Variants of an antibody Fv designed against a BolA-like protein

The target was a BolA-like protein from Saccharomycetaceae.

Target sequence: MPSEQSIEQKIKSELPQVYNVIVTDISAGCGQSFDVVVVSNEFESKNKLQRSRLINKILKEDIAQIHAFSCKCYTEAEWSKIVI

Starting Fv, numbered sequentially along each chain: VH: EVQLVQSGAEVKKPGESLKISCKGSGYTFTDDLIGWVRQMPGKGLEWMGDIDPYFNDKTYSEKFKVQVTISADKSISTAYLQWSSLKASDTAMYYCARFTIDFGKNPTLAYDYWGQGTLVTVSS VL: DIVMTQTPLSLSVTPGQPASISCRSSQSLQLSKGINLLHWYLQKPGQSPQLLIYKASNRFSGVPDRFSGSGSGTDFTLKISRVEAEDVGVYYCSQLVDLPITFGQGTKVEIK

A model of the two together, with the target as the first chain:
Amino acid sequence: MPSEQSIEQKIKSELPQVYNVIVTDISAGCGQSFDVVVVSNEFESKNKLQRSRLINKILKEDIAQIHAFSCKCYTEAEWSKIVI
Amino acid sequence: EVQLVQSGAEVKKPGESLKISCKGSGYTFTDDLIGWVRQMPGKGLEWMGDIDPYFNDKTYSEKFKVQVTISADKSISTAYLQWSSLKASDTAMYYCARFTIDFGKNPTLAYDYWGQGTLVTVSS
Amino acid sequence: DIVMTQTPLSLSVTPGQPASISCRSSQSLQLSKGINLLHWYLQKPGQSPQLLIYKASNRFSGVPDRFSGSGSGTDFTLKISRVEAEDVGVYYCSQLVDLPITFGQGTKVEIK
């Protein structure tokens, strides 16, 4: 059963150099829909489609159990321009 | 060796549904993405979206997000583009193309192989 | 959206003469490692687009060495050292750095 915590821990486990992971259950806590933000310099030299495939590989089994999933993937430099 | 073969030309009326196909061969279909590109008569190229057939992960251009559905059946190495209700403004050539991701040591990160195109004509 | 602007939009060339096409982007196409995700395609009359140059300067398999690409950041150039009859068609630049993926408006190359 995917949760905000379980998704976060799986990403951190597979990407131990990750700077930040933010997981939001957008289904009012029902565990059916998640928005995820991943910040890692591992995304340097990867375009947005490659980043999506990487996260999908990590979360393959979780995504199969839920209704909706989205991920936005940033480098630390990209993230610093978004967050004030 | 790599080939993308698209379904044949279509002549349709406004309001009809349509599903066109793109079959990949000569590579492992689920290794790479399939993108869809529209070319209106006499116009340039417009990206519509991509599908990752391994994960069924779709990415749409905002312009096309509510107008079309992108799908794939990886068991037959085929991607699809479909409309539930065609408009005359959908008259165009539609291409599929393979986006190579992290395959081999130095991938192109480009649409390297394209289908032959499917001409869709929507008129009363 | 990253806007891709090509100049000229049309080019009429005497066979054997050089041709040069400019592509400018509204944002940098450089990834953090100096890789520029700017690609060039040729669409010959009645055909699908075909990849010519990827990552600004790399010729795709089977592309003659009279084609070369250069540039970085926001300003890129495709050069044909000696235009041949088979080079006629519409040339497009494209960026794949950010979504939506976008193309230039095209440059039609003709033989006069």

All structures and binding outcomes described here were computed, not measured.

1. On combining VH D32S with VH L109Y, predicted binding suffered greatly. In the starting design, VH Asp32 in CDR-H1 only grazed target Arg53, while VH Leu109 in CDR-H3 rested against target Gln50. The variant could not be placed reliably on the target. A bulkier tyrosine may have fitted poorly beside Gln50, but the loss could not be assigned to either mutation, and both were dropped.

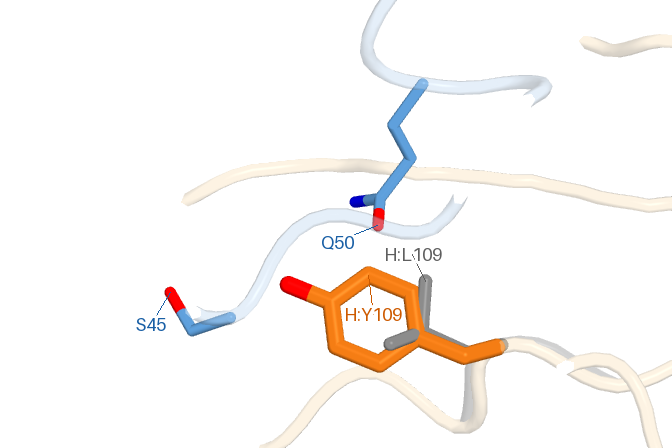
VH L109Y overlaid on the earlier pose, with the old side chain in gray, the new one in orange, and target Ser45 and Gln50 in blue. The close-ups each come from a single predicted structure, whose polar contacts are dashed; the text counts only contacts that most of the models share.

2. The variant carrying VL V97L and VL L99V, set against the running best, was a weaker predicted binder. In CDR-L3, Val97 had lain at the fringe of target Asn47 and Lys48, and Leu99 had packed against target Lys48 and Leu49. No dependable binding mode emerged. The shorter, beta-branched valine may have matched that surface less well, although the mutations were not separated. Neither was kept.

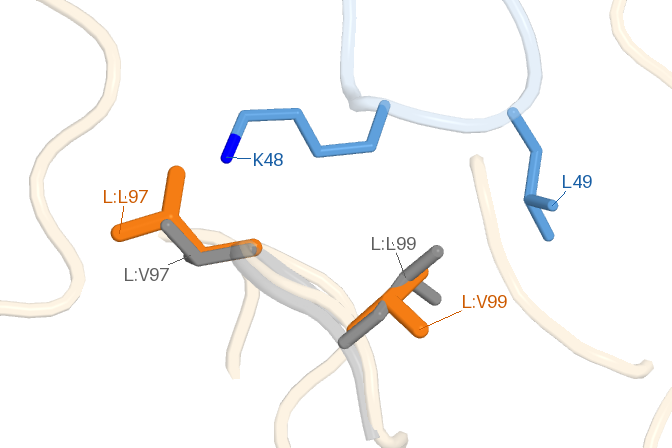
VL V97L and L99V overlaid on the earlier pose, beside target Lys48 and Leu49.

3. VL L37N probably left the Fv binding less tightly, according to the prediction. Leu37 in CDR-L1 had lain against Asn47 in a target loop, whereas the variant's placement was uncertain. Although the partner was polar, leucine's nonpolar surface apparently served better than a second amide, which is costly to strip of water. Leucine was retained.

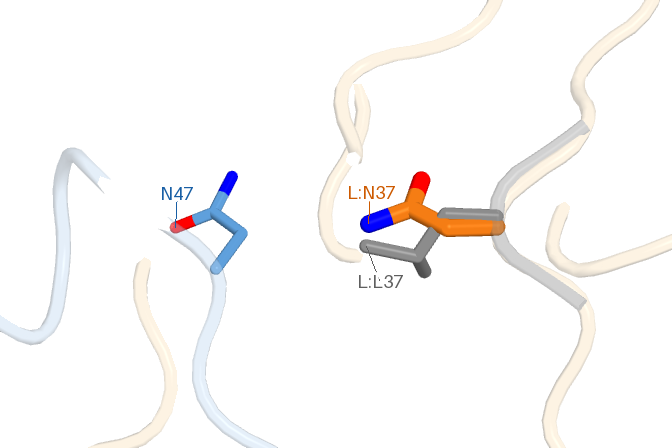
VL L37N overlaid on the earlier pose, beside target Asn47.

4. In this binder, VH D52V reduced modelled binding. Asp52 in CDR-H2 had formed a salt bridge with Arg53 on a target helix, and the variant yielded no trustworthy complex. Valine can offer arginine neither a countercharge nor side-chain hydrogen bonds, which plausibly accounted for the decline. The aspartate stayed.

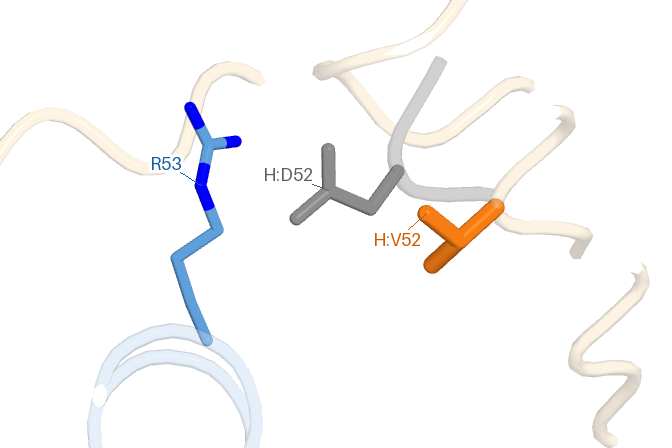
VH D52V with target Arg53.

5. VL S32E was expected to lower affinity for the target. Ser32 in CDR-L1 had made only marginal contact with target Glu44 and Ser45. A new carboxylate near Glu44 could have caused repulsion, but the variant's position was too uncertain to confirm this. The starting design remained the running best.

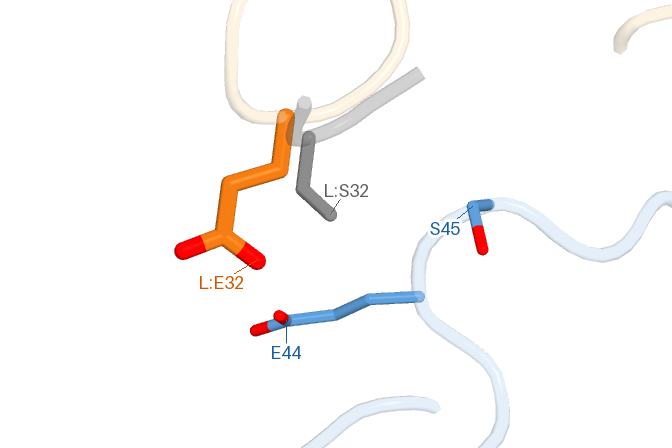
VL S32E overlaid on the earlier pose, beside target Glu44 and Ser45.

6. When VH Y54E was assessed, the variant outperformed the running best in predicted binding. Tyr54 in CDR-H2 had hydrogen-bonded to target Lys60 and leaned against it. Glu54 formed a salt bridge instead, suggesting that this lysine was better served by an opposite charge than by an aromatic ring. Elsewhere, VH Phe103 gained contact with target Leu54. The mutation was carried forward.

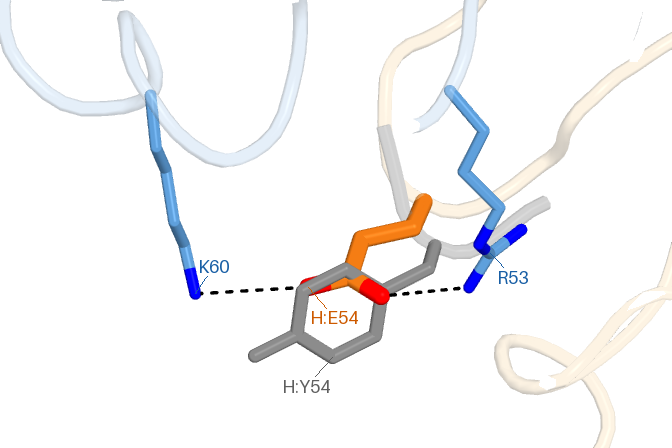
VH Y54E with target Arg53 and Lys60.

7. With VH T59N and VH F103D together, computed binding improved. Thr59 in CDR-H2 had packed against target Leu49, which Asn59 only brushed. Phe103 in CDR-H3 had covered target Lys46, Gln50 and Leu54, whereas Asp103 had no lasting partner. These diminished contacts did not explain the gain. Added negative charge may have suited the lysine-rich site, but neither mutation could be credited alone. Both entered the running best.

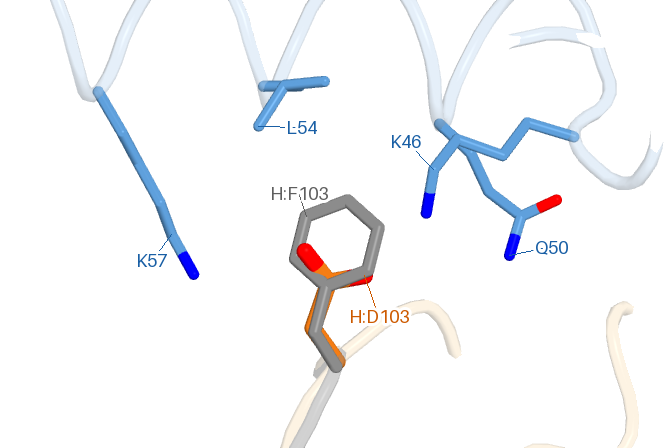
VH F103D with target Lys46, Gln50, Leu54 and Lys57.

8. The VL S32R variant, set against the running best, was predicted to be a roughly equivalent binder. In this background, VL Ser32 lay against target Glu44 and hydrogen-bonded to its backbone through both main chain and side chain. Arg32 kept the packing and the main-chain bond but exchanged the side-chain bond for a salt bridge with Glu44. The trade appeared even, perhaps because exposed ion pairs compete with water. Serine was kept.

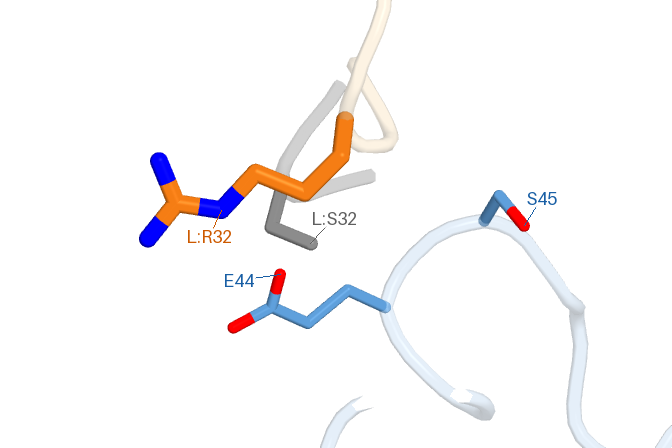
VL S32R with target Glu44 and Ser45.

9. In the model, VH P53E left the Fv binding about as tightly as before. Neither proline nor glutamate at this CDR-H2 position made persistent contact with the target. The added charge presumably did little without a partner, even though it sat between two residues that formed salt bridges. It was not adopted.

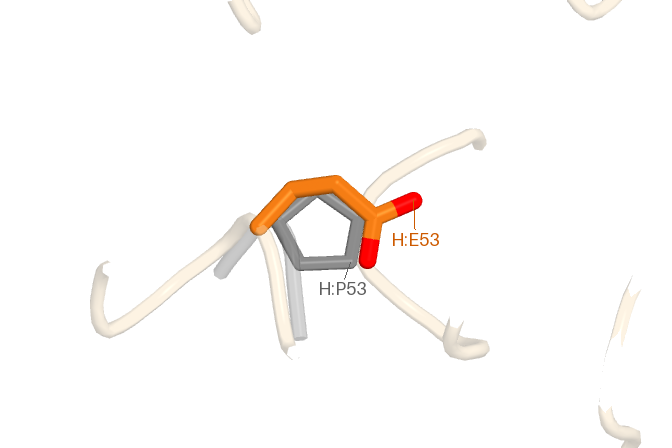
VH P53E, with no target residue near enough to be drawn.

10. In this Fv, VH F55W reduced predicted binding. Phe55 in CDR-H2 had stretched across target Arg53, Asn56, Lys57 and Lys60. Trp55 kept these contacts except the one with Arg53, and the neighbouring salt bridge from VH Glu54 to target Lys60 was lost. The larger indole ring may have disturbed how the loop sat on the helix. Phenylalanine was retained.

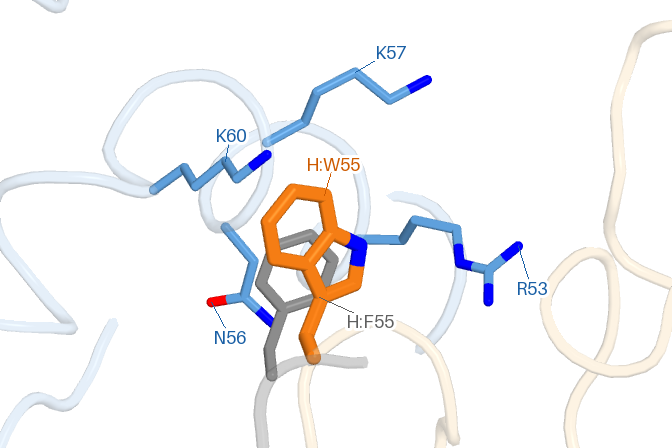
VH F55W with target Arg53, Asn56, Lys57 and Lys60.

11. VL L31Y was expected to lower affinity sharply. Leu31 in CDR-L1 had rested on target Ser45 and Lys46. Tyr31 extended that packing to target Asn47 and hydrogen-bonded to the target's Ser45 backbone and to Gln50. These richer contacts did not account for the large loss; accommodating the ring may have carried a cost in strain or desolvation. The mutation was discarded.

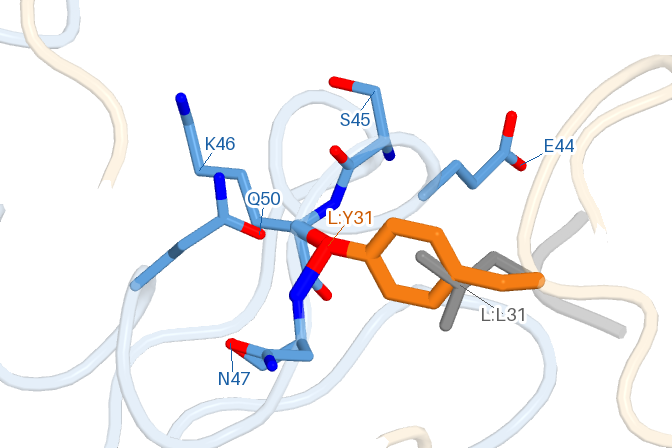
VL L31Y with target Glu44, Ser45, Lys46, Asn47 and Gln50.

12. On assessment, the VL L96T variant outperformed the running best in computed binding. Leucine and threonine at this CDR-L3 position made the same backbone hydrogen bond to target Asn47, so the contacts left the gain unexplained. The smaller, more polar side chain may have helped indirectly, through the conformation of the loop. The variant became the running best.

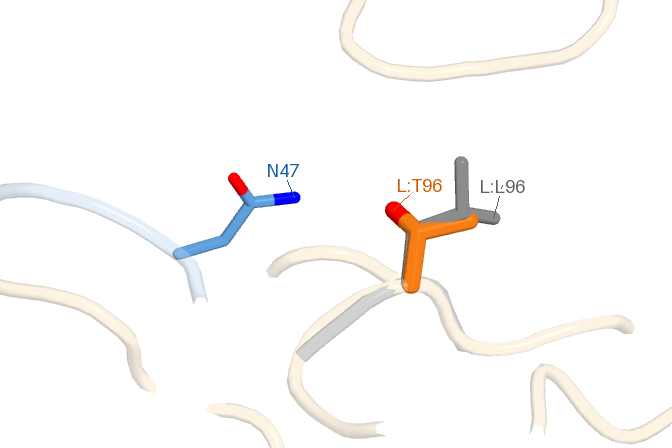
VL L96T with target Asn47.

13. With VH L109G, predicted binding suffered. Leu109 had packed against target Gln50, whereas glycine made no sustained contact. The Fv shifted on the target, losing the backbone hydrogen bond from VH Asp31 to target Arg53 and the contact between VL Leu31 and target Asn47. Leucine thus seemed to help seat both chains, a role that neither glycine nor, possibly, the tyrosine of variant 1 could fill. It was retained.

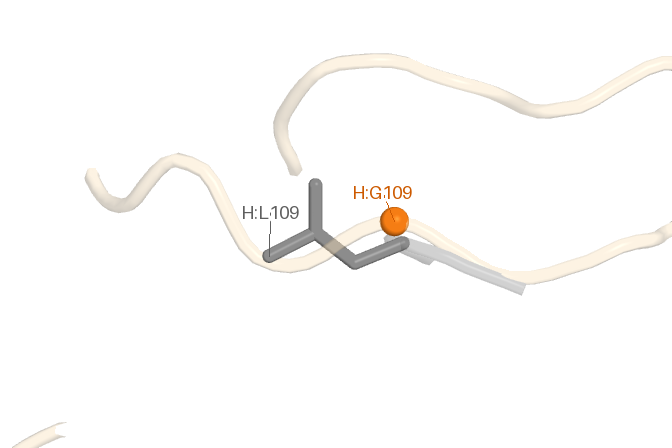
VH L109G with the old binder overlaid on the new pose and no target residue near enough to be drawn.

14. The VH D57V variant was modelled as about equivalent to the running best. Asp57 in CDR-H2 had hydrogen-bonded to target Asn56, which Val57 scarcely reached. That bond apparently contributed little net benefit, in contrast to the salt bridge at VH position 52, where the same substitution was costly. The running best was unchanged.

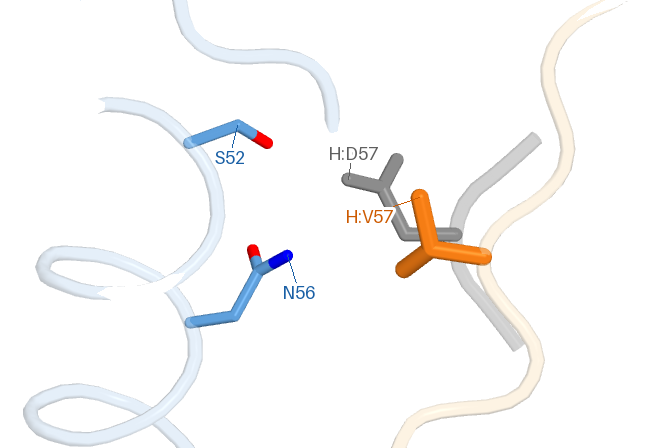
VH D57V with target Ser52 and Asn56.

15. VL L99P was predicted to leave the Fv binding less tightly. In the running best, Leu99 contacted target Leu49, while Pro99 touched both target Lys48 and Leu49, so lost partners were not the explanation. Proline may have constrained CDR-L3 or packed less closely. A preference for the longer leucine would also fit variant 2, and the mutation was not kept.

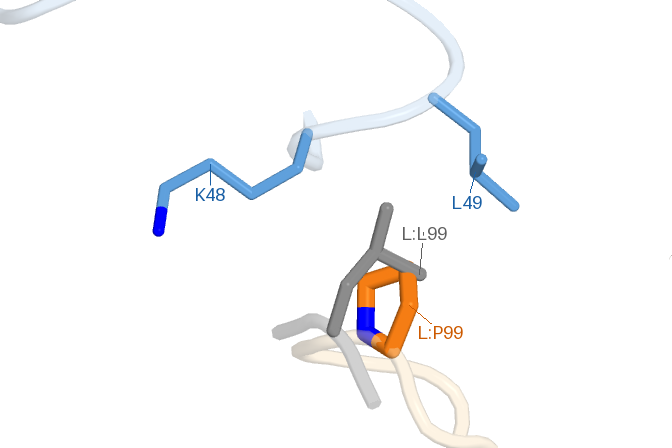
VL L99P with target Lys48 and Leu49.

The best design overall was variant 12, which carried VH Y54E, T59N and F103D together with VL L96T. Its predicted binding was far better than that of the starting Fv, and its interface was modelled with moderate confidence.

Final Fv: VH: EVQLVQSGAEVKKPGESLKISCKGSGYTFTDDLIGWVRQMPGKGLEWMGDIDPEFNDKNYSEKFKVQVTISADKSISTAYLQWSSLKASDTAMYYCARFTIDDGKNPTLAYDYWGQGTLVTVSS VL: DIVMTQTPLSLSVTPGQPASISCRSSQSLQLSKGINLLHWYLQKPGQSPQLLIYKASNRFSGVPDRFSGSGSGTDFTLKISRVEAEDVGVYYCSQTVDLPITFGQGTKVEIK

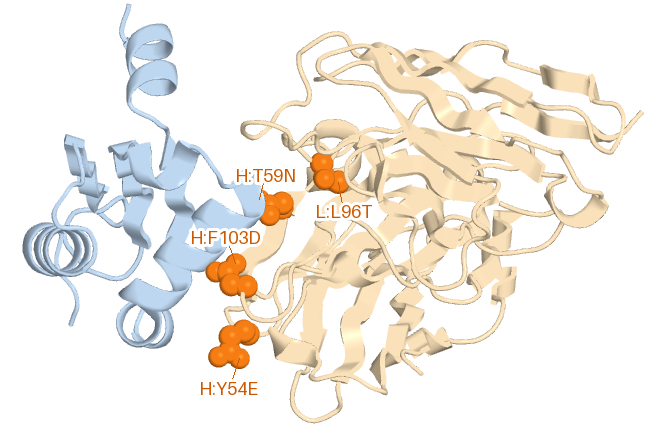
The whole final complex, with the target in pale blue, the binder in pale orange and the side chains that differ from the start as orange spheres.

Against the target's basic helical face, the predictions favored acidic side chains with direct partners: VH Asp52 for target Arg53 and VH Glu54 for target Lys60. Beside them, phenylalanine at VH position 55 covered target Asn56, Lys57 and Lys60. The backbones of VH Thr30 and Asp31 also held target Arg53, and VL Asp98 paired with target Lys48, although these positions were not varied.

Around the target's Ser45 to Gln50 stretch, the predictions favored medium-sized aliphatic side chains: VL Leu31 and Leu37 on the loop, VL Leu99 on target Leu49, and VH Leu109 on target Gln50. VH Leu33, Phe99 and Ile101, all untested, completed the nonpolar packing around target Leu49. Threonine was preferred to leucine at VL position 96, and VH Asn59 and Asp103 were favored as a pair. VH positions 53 and 57 tolerated the substitutions tried.

The predictions argued against removing the charge at VH position 52, placing an acid near target Glu44, replacing the contacting leucines with smaller or polar residues, and introducing bulkier aromatics at VL position 31 or VH position 55. Extra contacts alone did not ensure better predicted binding.